User: The target is the sulfurtransferase complex subunit TusB from a Candidatus Bathyarchaeota archaeon: MLLVVLGSGEEGERDALLEMIGRGTLLLLVHGACKFAADEGFREEARRRGVKLFALREDLEEGGLLDQKIDCVEVVDYDGWVRLLEGCESVFSWL

The starting binder is an antibody Fv: VH: QVQLQESGPGLVAPSQSLSITCTVSGFSLTRLSVNWVRQPPGKGLEWLGMISPLGSTSYNSALKSRLSISKDNSKSQVFLKMNSLHTDDTARYYCARVRRLVTDYWGQGTTVTVSS VL: DIVLTQSPASLSASVGETVTITCRASGNVGILLAWYQQKQGKSPQLLVYYISRLADGVPSRFSGSGSGTQYSLKINSLQPDDFGSYYCQHSYGNVWTFGGGTKLEIK

Folding the sequences together gives this model.
Amino acid sequence: MLLVVLGSGEEGERDALLEMIGRGTLLLLVHGACKFAADEGFREEARRRGVKLFALREDLEEGGLLDQKIDCVEVVDYDGWVRLLEGCESVFSWL
Amino acid sequence: QVQLQESGPGLVAPSQSLSITCTVSGFSLTRLSVNWVRQPPGKGLEWLGMISPLGSTSYNSALKSRLSISKDNSKSQVFLKMNSLHTDDTARYYCARVRRLVTDYWGQGTTVTVSS
Amino acid sequence: DIVLTQSPASLSASVGETVTITCRASGNVGILLAWYQQKQGKSPQLLVYYISRLADGVPSRFSGSGSGTQYSLKINSLQPDDFGSYYCQHSYGNVWTFGGGTKLEIK
Repeated sequence: MLLVVLGSGEEGERDALLEMIGRGTLLLLVHGACKFAADEGFREEARRRGVKLFALREDLEEGGLLDQKIDCVEVVDYDGWVRLLEGCESVFSWL
Repeated sequence: QVQLQESGPGLVAPSQSLSITCTVSGFSLTRLSVNWVRQPPGKGLEWLGMISPLGSTSYNSALKSRLSISKDNSKSQVFLKMNSLHTDDTARYYCARVRRLVTDYWGQGTTVTVSS
Repeated sequence: DIVLTQSPASLSASVGETVTITCRASGNVGILLAWYQQKQGKSPQLLVYYISRLADGVPSRFSGSGSGTQYSLKINSLQPDDFGSYYCQHSYGNVWTFGGGTKLEIK
């Protein structure tokens, strides 16, 4: 499995990355990218490609997004981030 | 056995370009990133940049305009190019493996001297 | 860019002492802080990663700790082989940085 850490809040960079990934990819949203957890079109496209979505709790709280219902996005804390890192063969960042 | 080995020019004149090749074994460049790091004589470590499994790159902000990192996955090689060299670019240059956002194996490094 | 400030820049200590090296970050690096040991004339080696996890083969007398912006490397019962330089490093964000280093000299 591949873990990608997306931190850029730029839709162009998000979309470029999404074109390169699919089934077997875990995508963790951090920093400015956490806003994409609330983007229904983005979540639908990731699901269509077989990409599993995660978002960092600490960054969702900072952005005021934690109280929203975010279907198909798993919220993880720092311990959850470590588990994702250790559970994947390949990891890189798109920050 | 994970190994990284740097091969560079040794001596380069100012204003010229530096090219260093990192040859890796024991892991695949399609799975793991590679860092470049340098160390001037008697000074600390300076991160230069990284290339990801998918070929994306990131660079030290102060050096970005002079650096280029590329790779050839089939040859297990990563390339560092630095343009417009100054004597301050004299250093030992390392490549190092990145696994799970941790730099865990280092090459022996190669010394590059920039001198008239 | 996140700046890492190490202190002290140099330190002299005797065998058997306990020493602590600190690393202060200009911003939160999450769990992505590591420590490297570099012996004279050698390549750096990974010592600690994810703040407190020891790399394979590292003796338990080494320990890392910290959170937020403050991190420490502690060496209990200092041995002659511990002589060298120590660097903290973060891997958070697009640009990675090293601390300025701490030179540990054995009396």

Where do they meet?

Expert: Every structure and outcome here comes from computation, with no affinity measured. H: and L: mark the binder's heavy and light chains, each numbered sequentially, and target residues have no prefix.

The light chain covers a helical patch containing Tyr78, Trp81, Val82 and Leu85, with L:Arg53 forming a salt bridge to Glu86. CDR-H3 sits by the end of that helix and reaches Val91, while CDR-H2 rests against Phe92 on a strand. The starting design is our first reference.

User: Does L:L32I undermine what the reference already does well?

Expert: Yes, it is predicted to undermine it badly. L:Leu32 in CDR-L1 lies against Trp81, whereas the mutant cannot be placed reliably on the target. Isoleucine is similarly hydrophobic but branches nearer the backbone, which suggests that shape matters here.

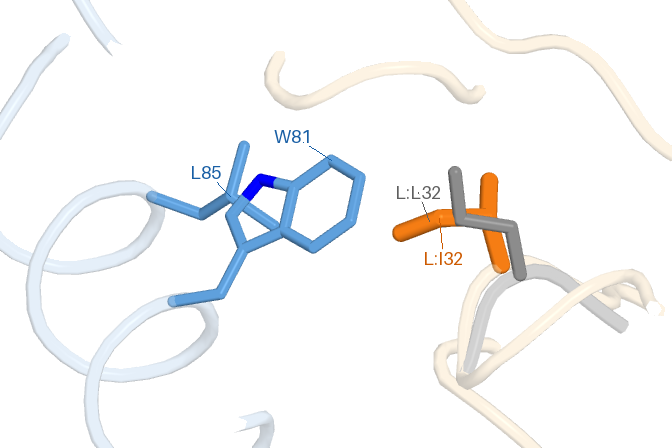
L:L32I beside Trp81 and Leu85, with the old side chain gray, the new one orange and target residues blue. In every panel, a dashed line is a polar contact in that particular model; the discussion ignores those that don't recur across predictions.

User: Could H:L54Y give the binder a tighter hold?

Expert: No, the predicted hold is looser. H:Leu54 in CDR-H2 touches Met20 and Phe92. With tyrosine there is no dependable binding arrangement, perhaps because the larger ring is hard to accommodate.

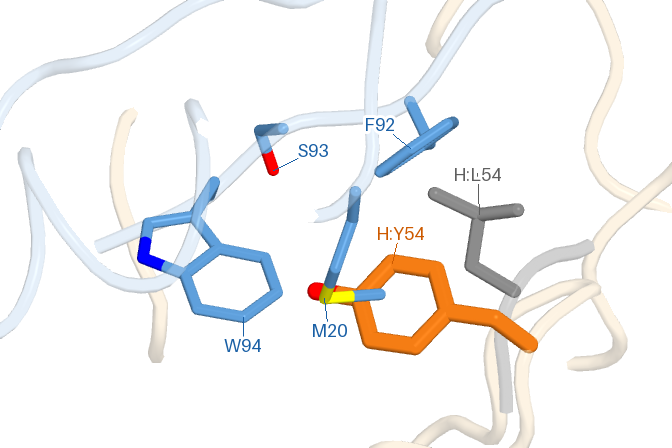
H:L54Y with the target's Met20, Phe92, Ser93 and Trp94.

User: Determine whether binding rises after H:L101F.

Expert: No, predicted binding falls sharply. H:Leu101 in CDR-H3 nestles against Leu85 and Val91, spanning helix and strand. The mutant's placement is uncertain, and a rigid aromatic ring may simply not fit that space.

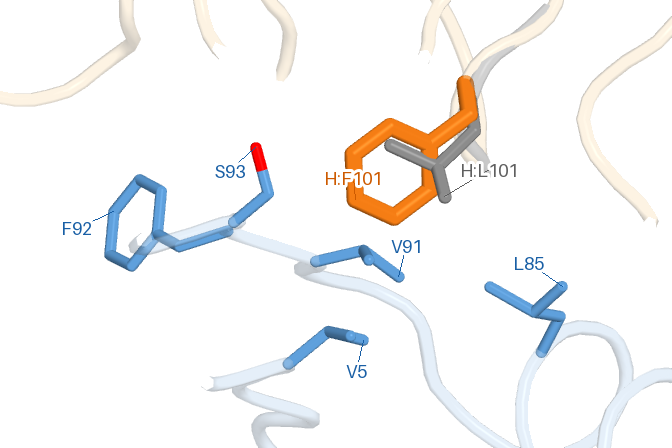
H:L101F with the target's Val5, Leu85, Val91, Phe92 and Ser93.

User: Is L:G30R likely to make the binder stickier?

Expert: Yes, it is predicted to be stickier, and this mutant becomes the reference. L:Gly30 in CDR-L1 only grazes Tyr78. Arginine lies along His31 and Trp81 and forms a salt bridge with Asp59, so both its length and its charge probably help. Elsewhere, L:Tyr92 picks up Leu95, while H:Leu54 loses Met20 and Phe92, and L:Ile31 loses Val82.

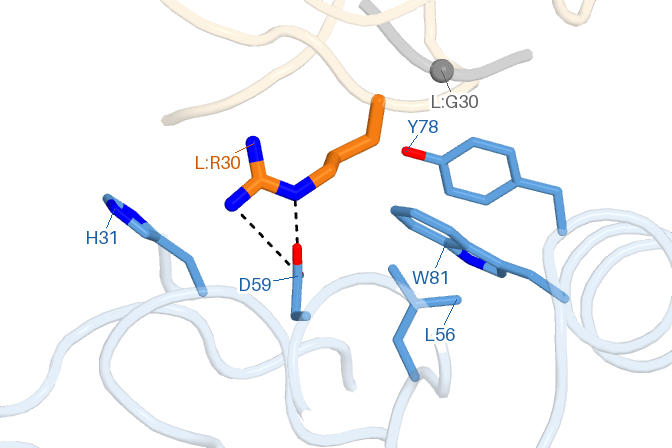
L:G30R with the target's His31, Asp59, Tyr78 and Trp81.

User: Judge the L:G93N mutant: does binding drop?

Expert: Yes, computed binding drops steeply. L:Gly93 in CDR-L3 just brushes the target's Ser93 and Leu95, and asparagine leaves no trustworthy model of the complex. The loop may need glycine's small size or backbone freedom.

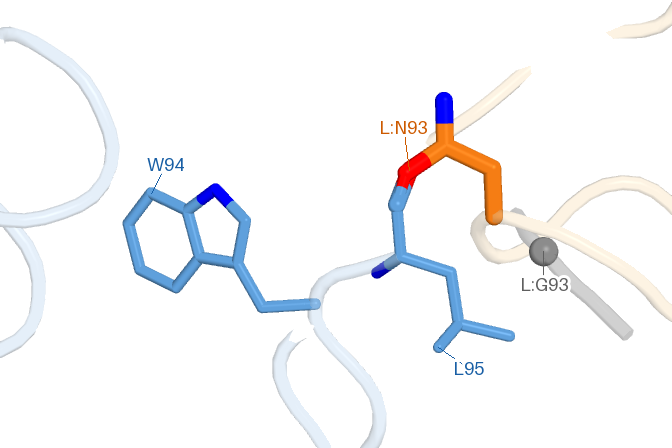
L:G93N with the target's Trp94 and Leu95.

User: Does L:R30L undermine the reference's strengths?

Expert: Yes, it weakens predicted binding. Leucine keeps arginine's contacts with His31 and Trp81 and adds Val30 and Tyr78, while L:Tyr92 gains His31. The salt bridge to Asp59 disappears, however, and extra hydrophobic contact apparently cannot replace it.

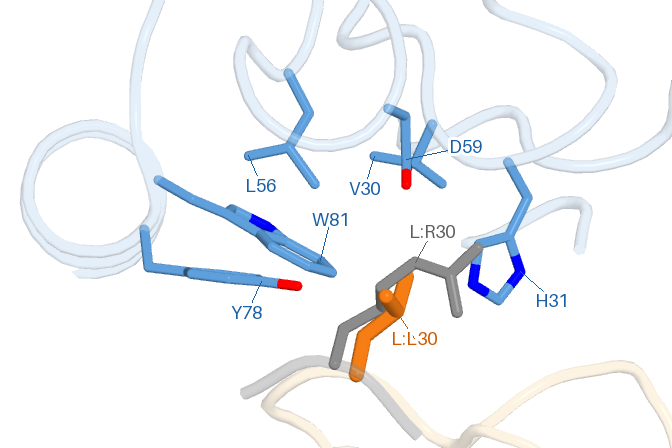
L:R30L with the target's Val30, His31, Asp59, Tyr78 and Trp81.

User: Could L:L32E tighten the hold on the target?

Expert: No, a much looser hold is expected. Leucine rests on Trp81, but glutamate hardly reaches it, and a charge is probably costly beside that largely nonpolar ring. H:Arg100 also loses contact with Val91. New contacts elsewhere, including a hydrogen bond from L:Arg30 to His31, do not compensate.

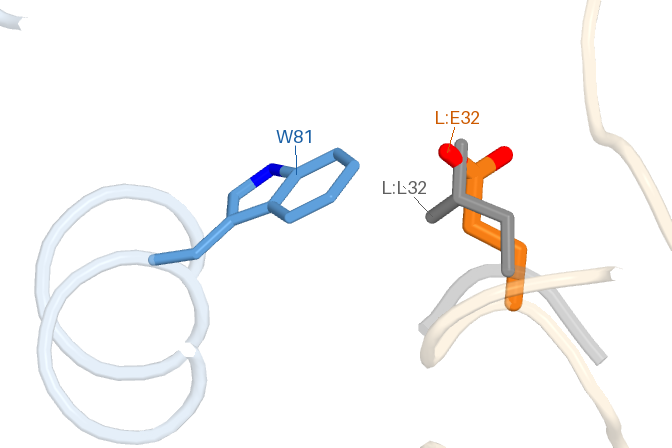
L:L32E with the target's Trp81.

User: Determine whether L:I31F raises binding.

Expert: Yes, predicted binding rises, and the swap joins L:G30R in the reference. L:Ile31 in CDR-L1 touches Tyr78 and Trp81. Phenylalanine keeps both and extends to Val82 and Leu85, plausibly covering the helix's hydrophobic face more fully.

Other contacts shift too. H:Arg31 settles against Glu89, L:Tyr92 against Trp81 and L:Asn94 against Leu95, while H:Arg100 eases off Val91, L:Arg30 off His31 and L:Leu32 off Trp81.

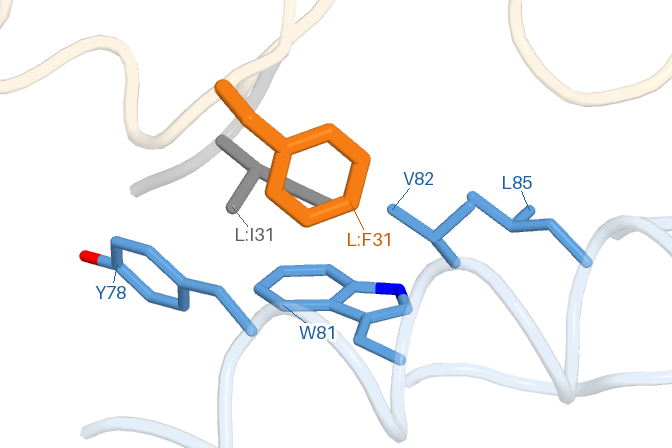
L:I31F with the target's Tyr78, Trp81, Val82 and Leu85.

User: Is H:R100H likely to make the binder stickier?

Expert: No, it is modelled as less sticky. H:Arg100 in CDR-H3 hydrogen-bonds to the backbone of Leu85, Glu86 and Cys88 at the helix end. Histidine still leans on Leu85 and Glu86 but loses the hydrogen bond to Glu86. Arginine's reach and multiple donors seem better suited to those backbone carbonyls.

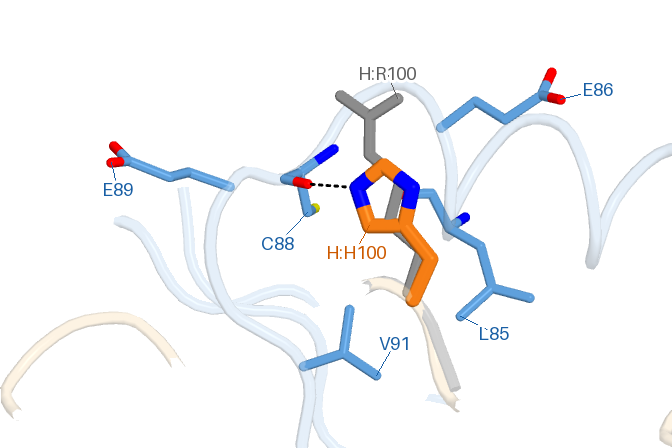
H:R100H with the target's Leu85, Glu86, Cys88, Glu89 and Val91.

User: Judge L:L32Y: does binding to the target drop?

Expert: Yes, the predicted drop is large. L:Leu32 now only skims Trp81, whereas tyrosine presses against it and adds a hydrogen bond. Those local gains do not explain the result. L:Tyr92 loses Trp81 and H:Arg31 loses its packing with Glu89, so the bulkier ring may disturb the wider fit.

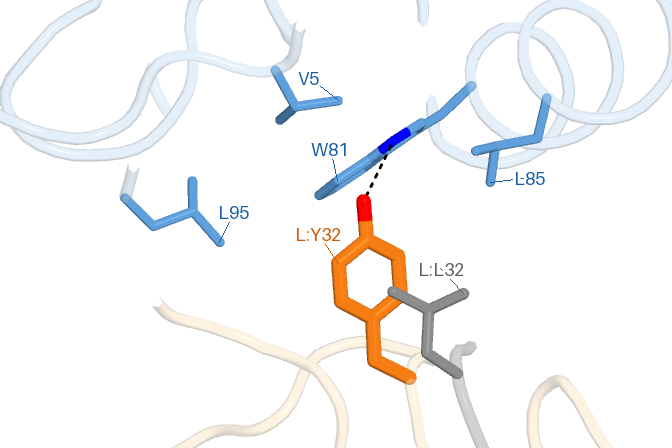
L:L32Y with the target's Val5, Trp81, Leu85 and Leu95.

User: Does L:R30G undermine what the reference does well?

Expert: Yes, severely, according to the prediction. In this reference L:Arg30 pairs with Asp59, hydrogen-bonds to Tyr78 and lies across Tyr78 and Trp81. Glycine retains only a glancing touch on Tyr78, and L:Tyr92 loses Leu95. The arginine thus appears to matter even with L:Phe31 next door.

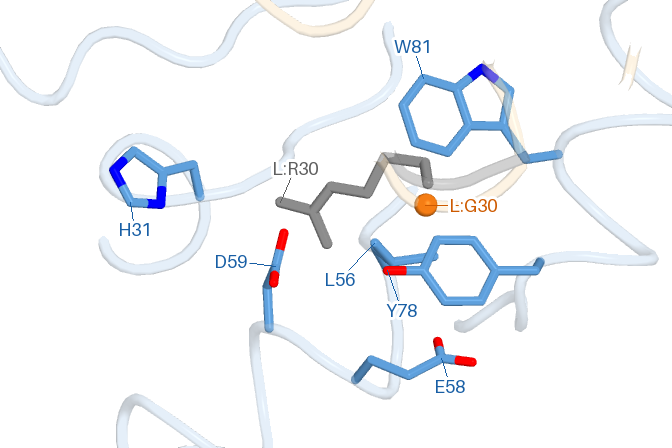
L:R30G with the target's Glu58, Asp59, Tyr78 and Trp81.

User: Could H:P53F give a tighter hold?

Expert: Yes, the computed hold is tighter, and the reference now takes this swap too. H:Pro53 in CDR-H2, which meets Phe92 in the starting design, by now makes only faint contact with Val91. Phenylalanine spreads over Leu2, Ser90, Val91 and Phe92, probably burying strand surface that proline leaves open.

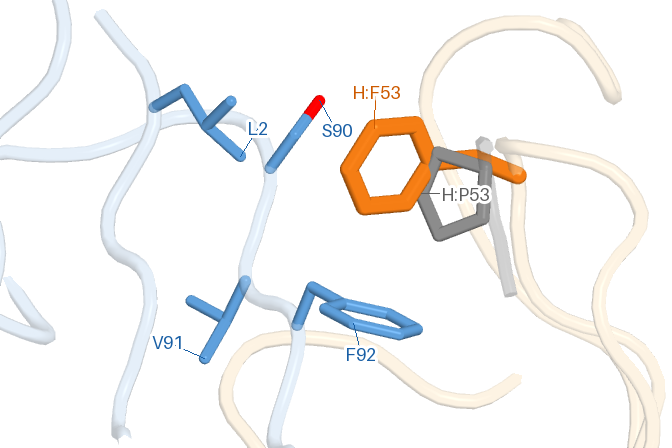
H:P53F with the target's Leu2, Ser90, Val91 and Phe92.

User: Determine whether binding rises after H:S56G.

Expert: No, it is predicted to fall. H:Ser56 in CDR-H2 lightly brushes Phe92, and glycine makes no consistent contact. Farther away, L:Arg30 loses a salt bridge to Glu58 and L:Asn94 loses its hydrogen bond to the Leu95 backbone. A more flexible loop could be responsible, but the local contacts explain little.

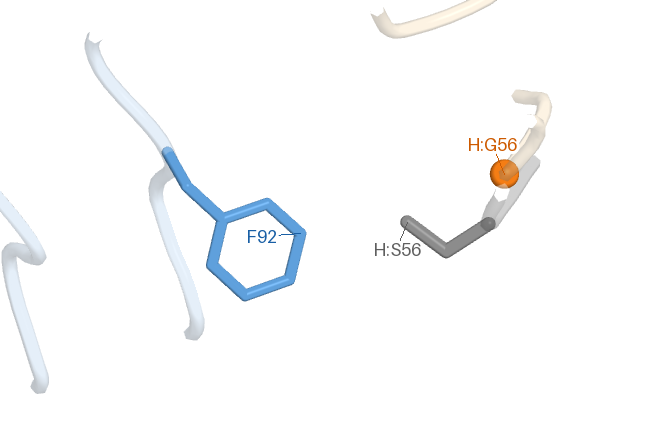
H:S56G with the target's Phe92.

User: Is H:L54V likely to make the binder stickier?

Expert: No, predicted binding is about the same, so the reference keeps leucine. Both side chains rest against Phe92. Given the poorer result with tyrosine on the starting design, a modest aliphatic group seems to suit this position.

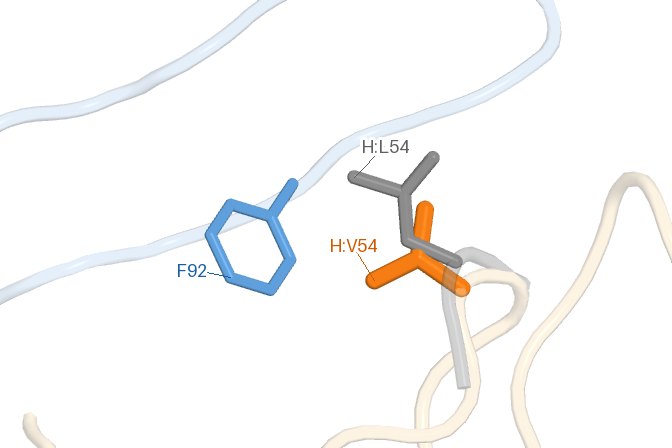
H:L54V with the target's Phe92.

User: Judge the H:L101R mutant: does binding drop?

Expert: Yes, it is expected to drop a long way. H:Leu101 sits against Leu85 and Val91, while the mutant finds no reliable placement. Arginine brings length and charge to a hydrophobic spot that also disfavors phenylalanine, suggesting a snug, leucine-sized space.

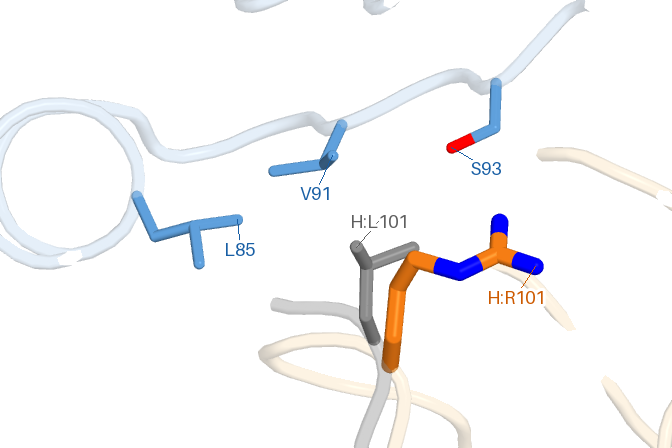
H:L101R laid onto the earlier design's pose, with the target's Leu85, Val91 and Ser93.

User: Which design comes out best overall?

Expert: The one carrying L:G30R + L:I31F + H:P53F. It is predicted to bind far better than the start, and its interface is modelled with confidence.

Its sequence is: VH: QVQLQESGPGLVAPSQSLSITCTVSGFSLTRLSVNWVRQPPGKGLEWLGMISFLGSTSYNSALKSRLSISKDNSKSQVFLKMNSLHTDDTARYYCARVRRLVTDYWGQGTTVTVSS VL: DIVLTQSPASLSASVGETVTITCRASGNVRFLLAWYQQKQGKSPQLLVYYISRLADGVPSRFSGSGSGTQYSLKINSLQPDDFGSYYCQHSYGNVWTFGGGTKLEIK

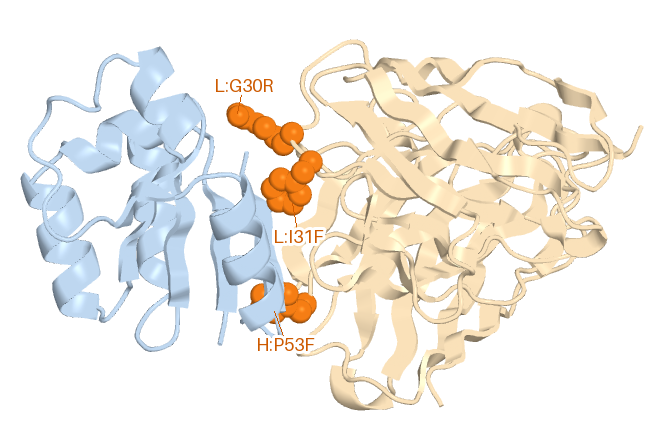
The whole final complex, with the target pale blue, the binder pale orange and the side chains of L:G30R + L:I31F + H:P53F as orange spheres.

User: What does this target want from a binder?

Expert: The predictions favor aromatic cover on both the helix and the strands. L:Phe31 spans Tyr78, Trp81, Val82 and Leu85, supported by L:Tyr50 and L:Tyr92. H:Phe53 covers Leu2 and Ser90 through Phe92, with leucine or valine at H:54 beside it.

They also favor long, positively charged hydrogen-bond donors around that surface. L:Arg30 pairs with Glu58 and Asp59, and H:Arg100 engages the backbone at the helix end. L:Arg53 keeps its salt bridge to Glu86, though no swap tests its contribution.

At L:32 and H:101, leucine is preferred over every alternative tried, so aromatic bulk and charge are best avoided at both, as is isoleucine at L:32. The predictions likewise favor keeping L:Gly93 and H:Ser56, even though their direct contact with the target is slight.